# Editing a minibinder against a Bacteroidota phosphohistidine phosphatase

The target was a phosphohistidine phosphatase from Bacteroidota, or possibly one domain of it.

Target sequence: MPNLFIMRHGEAANHYEDFNRPLTIKGSIDVGRIGEELLQFDLNKTLIISSTSVRTRETTSILLEKLQAYEITVFFEDKGYLATAEVWFKYLEGINVKEFNTCIIVGHNPGISQLVKNITGETIYMTPATCVKVNLLINEWNEIFAGVGNVNQVCTP

Starting binder: KKKLTAEEIIENFKADFKKNMSFLTHGIKEYEKGKNPELAINAIENVFKMFKSDYEEFIKQLKELQ

Modelled complex:
């Protein structure tokens, strides 16, 4: 069964261009803590799909540092920037489960909170760096549709 | 700050309802295929959680305008 983690980027600082907002020091620390919590899982054959904004790239970089013992592939996707839940669904549907049994989405609200709701029916208030582990009741990523998962764990920093 | 008009609240709810109906229809079709009825039932149950949540938010927003 594929494993899904849906994560909001860490706390971001102000910037005159939203795309370029970096993480705060607190945001970086919080993401590091979430990365350490993720070590409890077997994350070999993991795909991270992240938007291309500064704050999501920095979040992904910190995760990779904490998870360096695992074989992780990262796709940075421009369409993930402020993406809707529907955009993320399309990325998930395209994953080959034999290549990647686990996916971590790193994105932005409200789209990632809506994604959790569309998959599980649960409304989760996702503060920065919150990571939701979803149990998917499917065997292949291309079987994903609304409601096929349940919230397993909500990791908050 | 995010103060919506009654018209906007109603249109948002209608849009969410239409989306939830689409999800429900898909879950029912998956059940009818018979390949994995347990999965389809779980999906349908979770779609009804979405209906409930949207209804509660809709009523809350209307009451806040009073």
């Amino acid at each position: 069964m594929p494993n899904l983690f849906i994560m909001r980027h860490g706390e971001a600082a102000n910037h005159y261009e939203d795309f370029n907002r970096p993480l705060t020091i607190k945001g970086s620390i919080d993401v590091g803590r979430i990365g350490e919590e993720l070590l409890q899982f077997d994350l070999n054959k993991t795909l991270i799909i992240s938007s291309t904004s500064v704050r999501t790239r920095e979040t992904t970089s910190i995760l990779l540092e904490k998870l360096q013992a695992y074989e992780i592939t990262v796709f940075f996707e421009d369409k993930g920037y402020l993406a809707t839940a529907e955009v993320w669904f399309k990325y998930l549907e395209g994953i080959n489960v034999k290549e990647f049994n686990t996916c971590i989405i790193v994105g932005h609200n409200p789209g990632i909170s809506q994604l959790v709701k569309n998959i599980t029916g649960e409304t989760i208030y996702m503060t920065p760096a919150t990571c939701v582990k979803v149990n998917l009741l499917i065997n292949e990523w291309n079987e994903i549709f609304a409601g096929v998962g349940n919230v397993n764990q909500v990791c908050t920093p | 700050k995010k103060k919506l008009t009654a018209e906007e609240i109603i249109e948002n709810f209608k849009a969410d309802f239409k989306k939830n109906m689409s999800f429900l229809t898909h879950g029912i079709k998956e059940y009818e295929k018979g390949k994995n009825p347990e999965l389809a039932i779980n999906a349908i149950e979770n779609v009804f959680k979405m209906f409930k949540s949207d209804y509660e938010e809709f009523i809350k927003q209307l009451k806040e305008l009073q």

All structures and effects on binding described here were computed, and none was tested by experiment.

## Helix 2 beside target K117

The first mutant, D54->R, replaced a binder aspartate on helix 2 that formed a salt bridge with target K117. There was reason to expect much weaker binding than with the starting design, and the edit was dropped. The mutant could not be placed reliably on the target. Arginine probably turned an attraction to the lysine into a repulsion.

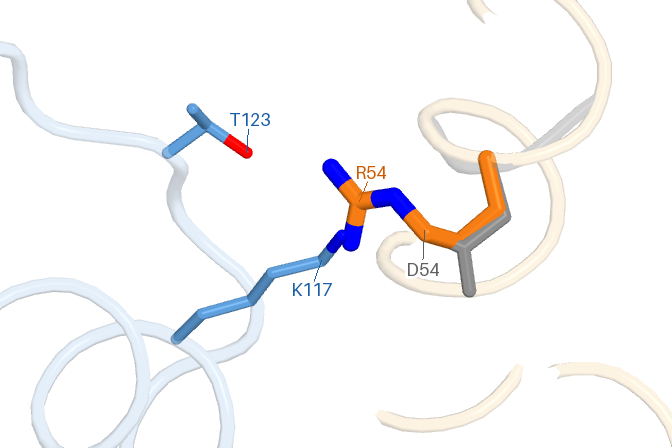
D54->R overlaid on the earlier pose near target K117 and T123, with the old side chain gray, the new one orange and target residues blue. Here and below, any dashes link polar atoms that lie close in one sampled model; a bond that most other predictions lack is treated as absent in the text.

M50->Q changed a methionine one turn away that lay against target K117, N118 and G121. Predicted binding worsened, so methionine stayed. No dependable pose emerged. Glutamine is nearly as long as methionine, and may have pushed a polar amide into a spot that offered it no good partner.

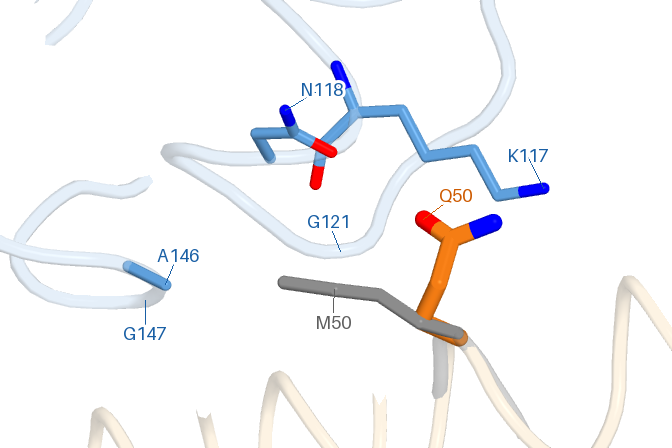
M50->Q overlaid on the earlier pose near target K117, N118 and G121.

## Around the target loop at F145, A146 and G147

F23->N/G27->R altered binder helix 1, where F23 rested on target N118 and A146, and G27 only grazed F145. The computed effect on binding was strongly unfavorable, and both edits were discarded. The binder's position became uncertain. Losing the ring or crowding the loop with arginine could each have been responsible.

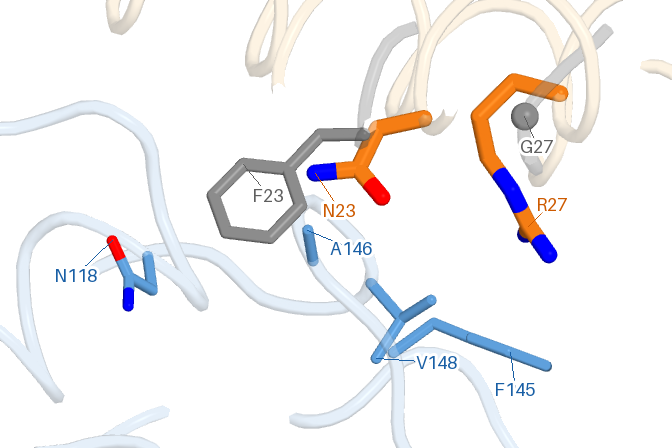
F23->N/G27->R beside target N118, F145 and A146.

N46->Y replaced a helix 2 asparagine that nestled against target T120 and G147, hydrogen bonding to their backbones, to that of G149, and to N150. Weaker binding was to be expected, and asparagine was retained. The model found no convincing placement, perhaps because a rigid ring could neither fit so near the target backbone nor reproduce the amide's bonds.

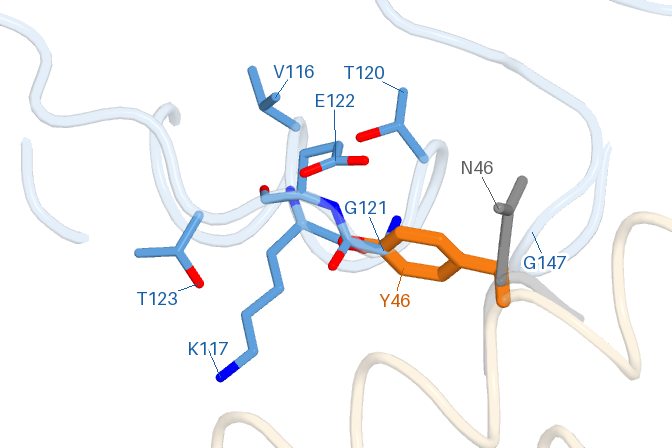
N46->Y overlaid on the earlier pose near target T120, G121 and G147.

F23->I returned to the binder ring that touched target N118 and A146. Modelled binding held about level, and the edit was not adopted. Isoleucine kept the contact with A146 but lost N118, which suggested that a nonpolar side chain reaching A146 was sufficient here.

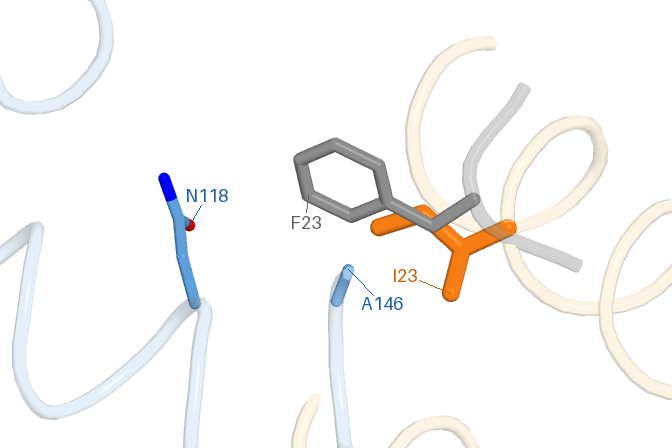
F23->I beside target N118 and A146.

E30->D shortened a helix 1 glutamate that lay against target F145. The predicted effect on binding was highly unfavorable, so glutamate remained. No trustworthy pose was obtained. Since the charge was unchanged, reach probably mattered: aspartate offers less carbon chain to lay against a ring and holds its charge closer to the helix.

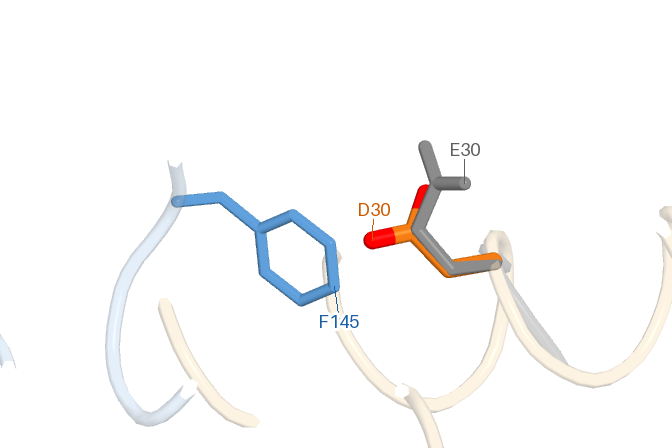
E30->D overlaid on the earlier pose beside target F145.

H26->F/N46->D changed a binder histidine touching target F145 and the asparagine bonded to target T120, G147, G149 and N150. There were grounds to expect far weaker binding, and neither edit was kept. The complex had no well-defined arrangement. Aspartate cannot donate hydrogen bonds to backbone carbonyls as asparagine can, a plausible cause, although this mutant did not separate the edits.

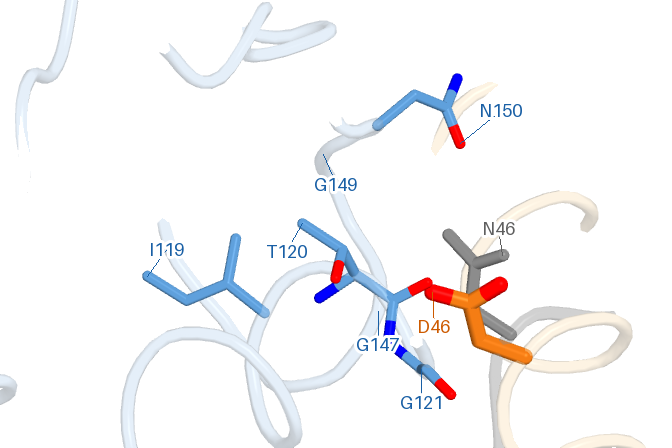
N46->D overlaid on the earlier pose near target T120, G147, G149 and N150.

K19->M/E30->K replaced a helix 1 lysine with no lasting target contact and the glutamate beside target F145. Computed binding stayed about the same, and the pair was set aside. The binder, however, adopted a different pose. M19 lay against target R57 and E58, while K30 formed a salt bridge with target E71 and both touched and hydrogen bonded to T73. The result therefore said little about whether lysine suited the original site.

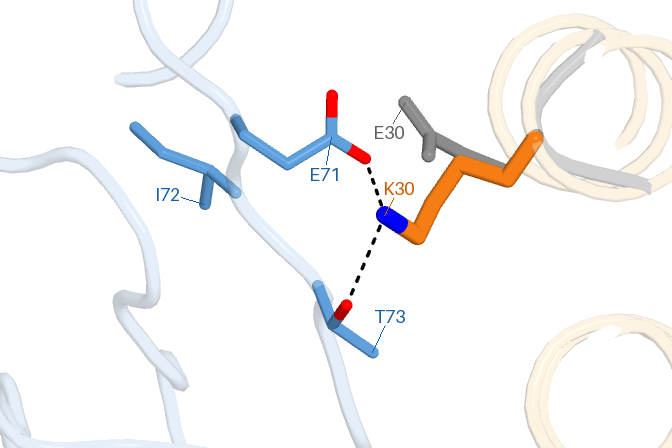
E30->K near target E71, I72 and T73, with the old binder overlaid on the new pose.

E30->Q removed the charge from that same glutamate beside target F145 while preserving its length. The estimated effect on binding was essentially null, leaving the starting sequence as the best design so far. Glutamine still rested on F145. Together with the aspartate mutant, this suggested that length mattered more than negative charge.

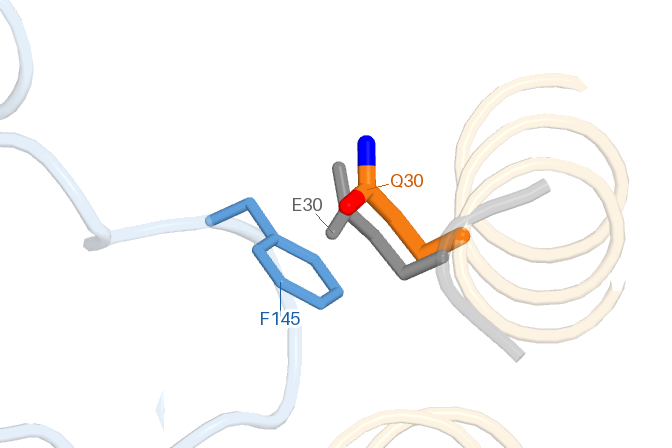
E30->Q beside target F145.

## Along helix 2, from target L137 to T123

N42->H replaced a helix 2 asparagine that touched target L137 and hydrogen bonded to N150 and the backbone of G147. There was reason to expect stronger binding, and this mutant became the best design so far. Histidine kept the L137 and N150 contacts but lost the G147 bond, and binder N46 lost its own bond to N150. The ring may have fitted the leucine better, but the contacts alone did not explain the gain.

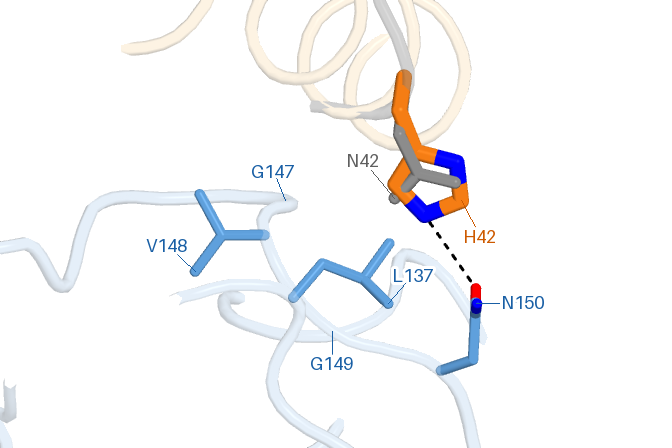
N42->H beside target L137, G147 and N150.

S53->Q/D54->W changed the binder serine that hydrogen bonded to target T123 and the aspartate paired with target K117. Predicted binding worsened sharply, and the pair was rejected. Q53 kept the T123 bond and added another to the backbone of target G121, but W54 found no stable contact, and binder M50 came away from G121. As with arginine at position 54, the missing salt bridge was a likely cause.

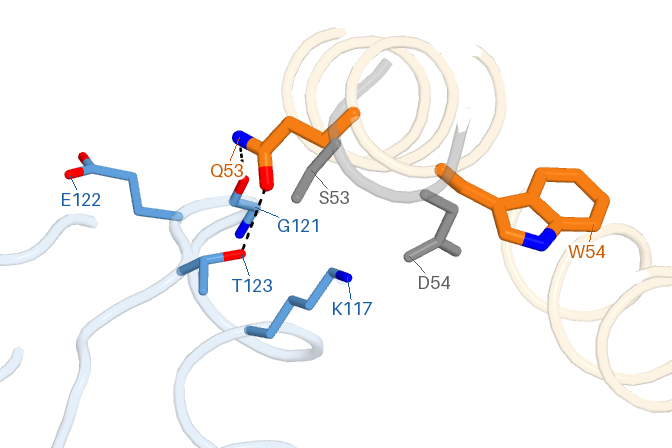
S53->Q/D54->W near target K117, G121 and T123.

F23->T/A43->F shrank the binder residue on target N118 and A146 and enlarged a helix 2 alanine that sat against target F145 and G147. The modelled effect on binding was very unfavorable, and neither edit went forward. No reliable pose was found. Alanine already reached the loop, so phenylalanine may have had no room, though threonine could also have contributed.

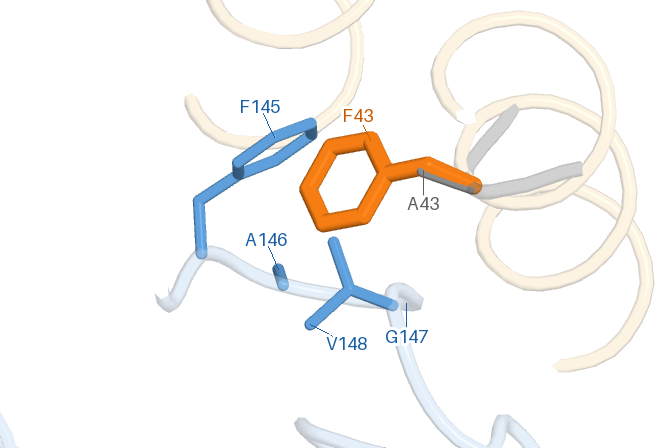
A43->F overlaid on the earlier pose near target F145, A146 and G147.

L39->M/N46->K changed a binder leucine that by then touched target L137, F145 and V148, and the asparagine bonded to the target backbone at T120, G147 and G149. Binding was expected to be neither stronger nor weaker, so the best design so far stood. M39 preserved the leucine's contacts. K46 lost the G147 and G149 bonds but kept the one to T120, lay along T120, G121 and G147, bonded to N150 and formed a salt bridge with E122. Binder H42 exchanged its N150 bond for one to the G149 backbone and gained contact with V148. The flexible lysine's new partners may have offset its losses.

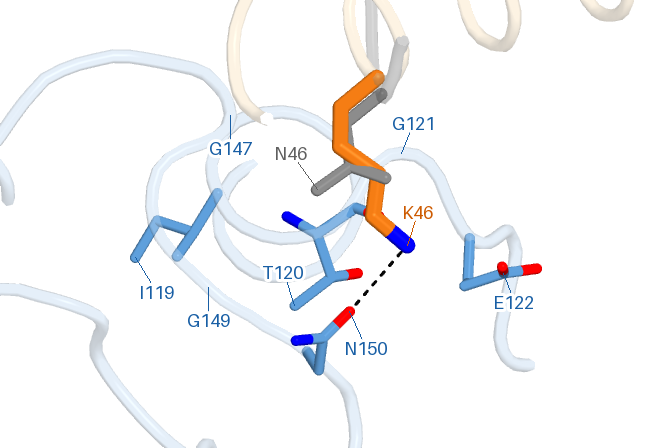
N46->K among target T120, G121, E122, G147 and N150.

## The surface spanning target F145 and N118

H26->Y/M50->S replaced the binder histidine on target F145 and the methionine on target K117, N118 and G121. Computed binding improved, and both edits joined H42 in the best design so far. Y26 still lay against F145, whereas S50 only brushed K117 and G121, and binder S53 lost its bond to target T123. The larger ring may have outweighed these losses, and serine may have been short enough to avoid glutamine's apparent problem at position 50. Neither edit was tested alone.

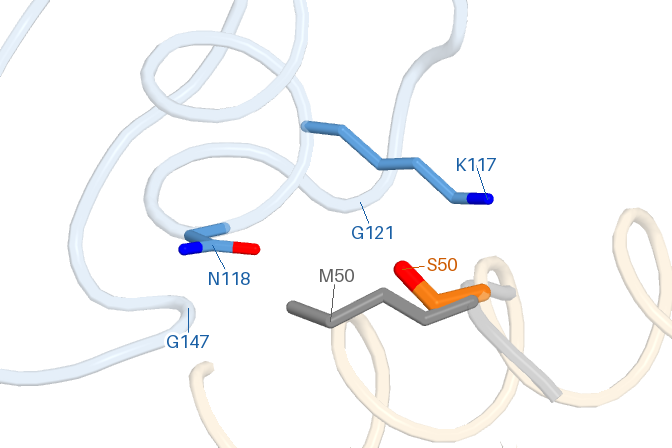
M50->S near target K117, N118 and G121.

A40->E replaced a helix 2 alanine in marginal contact with target F145. The predicted effect on binding was severely unfavorable, and alanine stayed. The model could not settle on a placement, possibly because a larger, charged side chain was forced against the ring and away from water.

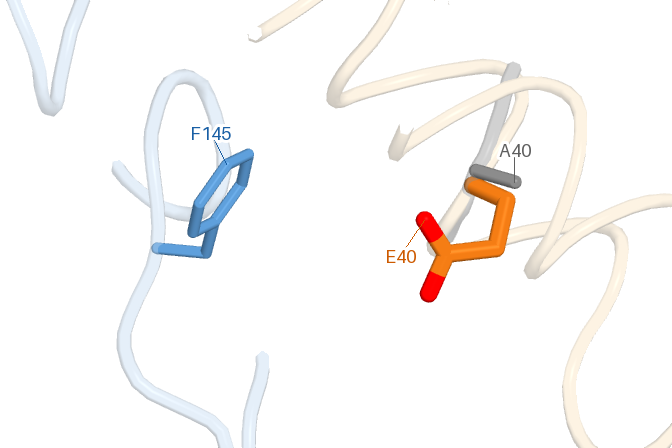
A40->E beside target F145.

Y26->F/A43->V removed the hydroxyl from the binder tyrosine on target F145 and enlarged the alanine against target F145 and G147. There was cause to expect much weaker binding, and both edits were dropped. The pose was again uncertain. Both mutants that enlarged position 43 fared badly, which pointed to crowding, but each carried another edit, and a role for the hydroxyl remained possible.

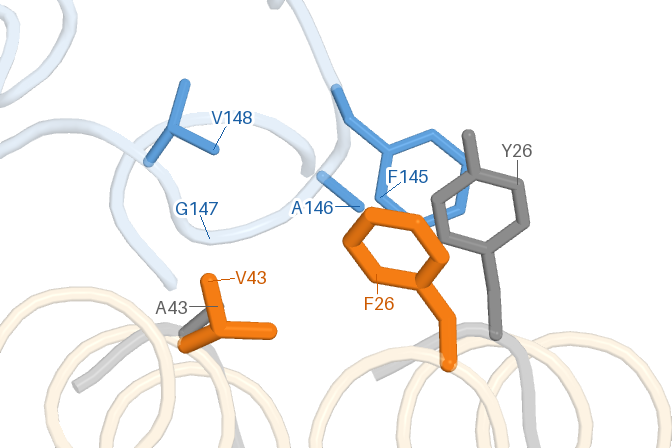
Y26->F/A43->V near target F145, A146 and G147.

N46->F/K49->Q replaced the binder asparagine bonded to the target backbone and a lysine that touched target G121 and formed a salt bridge with E122. Modelled binding deteriorated greatly, and the pair was discarded. No credible arrangement emerged. Phenylalanine has no side-chain hydrogen bond donor and glutamine has no charge, so either edit could have removed a useful polar contact.

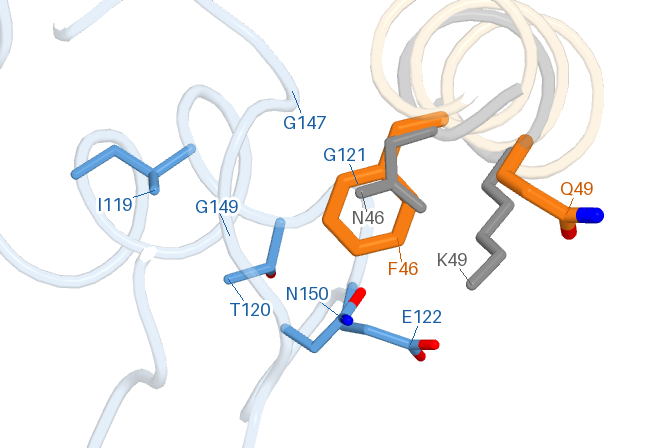
N46->F/K49->Q overlaid on the earlier pose near target T120, G121, E122 and G147.

V47->I/S50->I enlarged two helix 2 residues that scarcely reached the target, V47 near A146 and S50 near K117 and G121. The predicted effect on binding was favorable, and both edits were kept. I47 now pressed against A146, and I50 against K117, N118 and G121. Binder S53 regained its bond to target T123, while binder L39 lost contact with target F145. The added nonpolar bulk probably filled loose space, though the share of each edit was unknown.

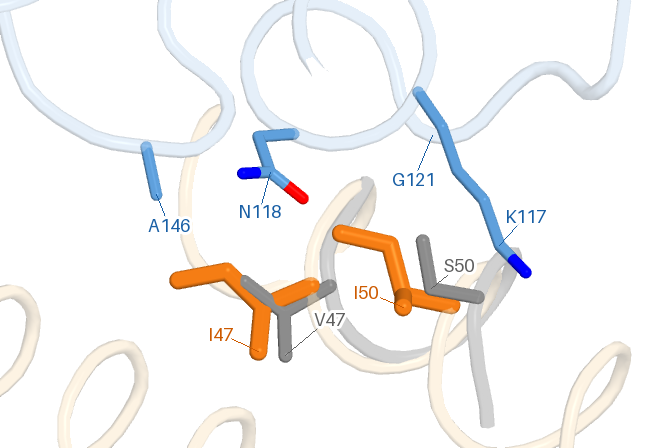
V47->I/S50->I beside target K117, N118, G121 and A146.

## The whole interface

The best design overall carried H26->Y/N42->H/V47->I/M50->I. It was predicted to bind far better than the starting design, with a confidently modelled interface.

Final binder: KKKLTAEEIIENFKADFKKNMSFLTYGIKEYEKGKNPELAIHAIENIFKIFKSDYEEFIKQLKELQ

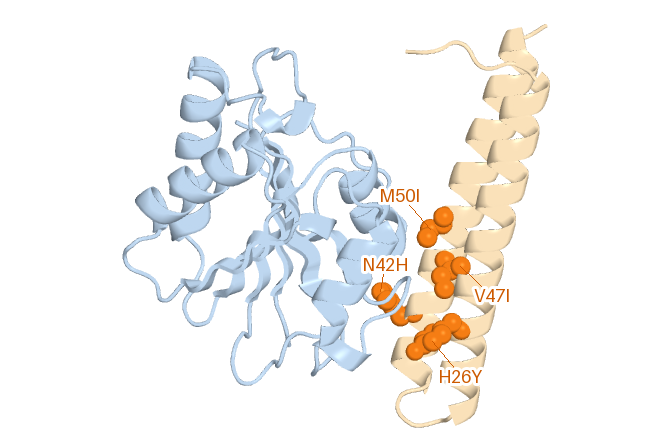
The final complex, with the target pale blue, the binder pale orange and the side chains that differ from the start as orange spheres.

The predictions favored a binder that fitted closely around target F145, A146 and G147. On helix 1, that meant a nonpolar residue at 23, tyrosine at 26, and the reach of glutamate or glutamine at 30. On helix 2, it meant keeping the small alanines at 40 and 43, with leucine or methionine at 39 and histidine at 42 beside target L137. Isoleucines at 47 and 50 were favored together, covering target A146 and the patch around N118.

The favored polar contacts came from binder N46 bonding to the target backbone, K49 pairing with target E122, and D54 pairing with target K117. Lysine, also a hydrogen bond donor, was tolerated at 46 alongside M39. The predictions argued against losing the acid at 54, shortening 30, or placing glutamate at 40, glutamine at 50 or an aromatic ring at 46. On the less certain evidence of paired edits, they also disfavored aspartate at 46, polar residues at 23, and added bulk at 27 or 43.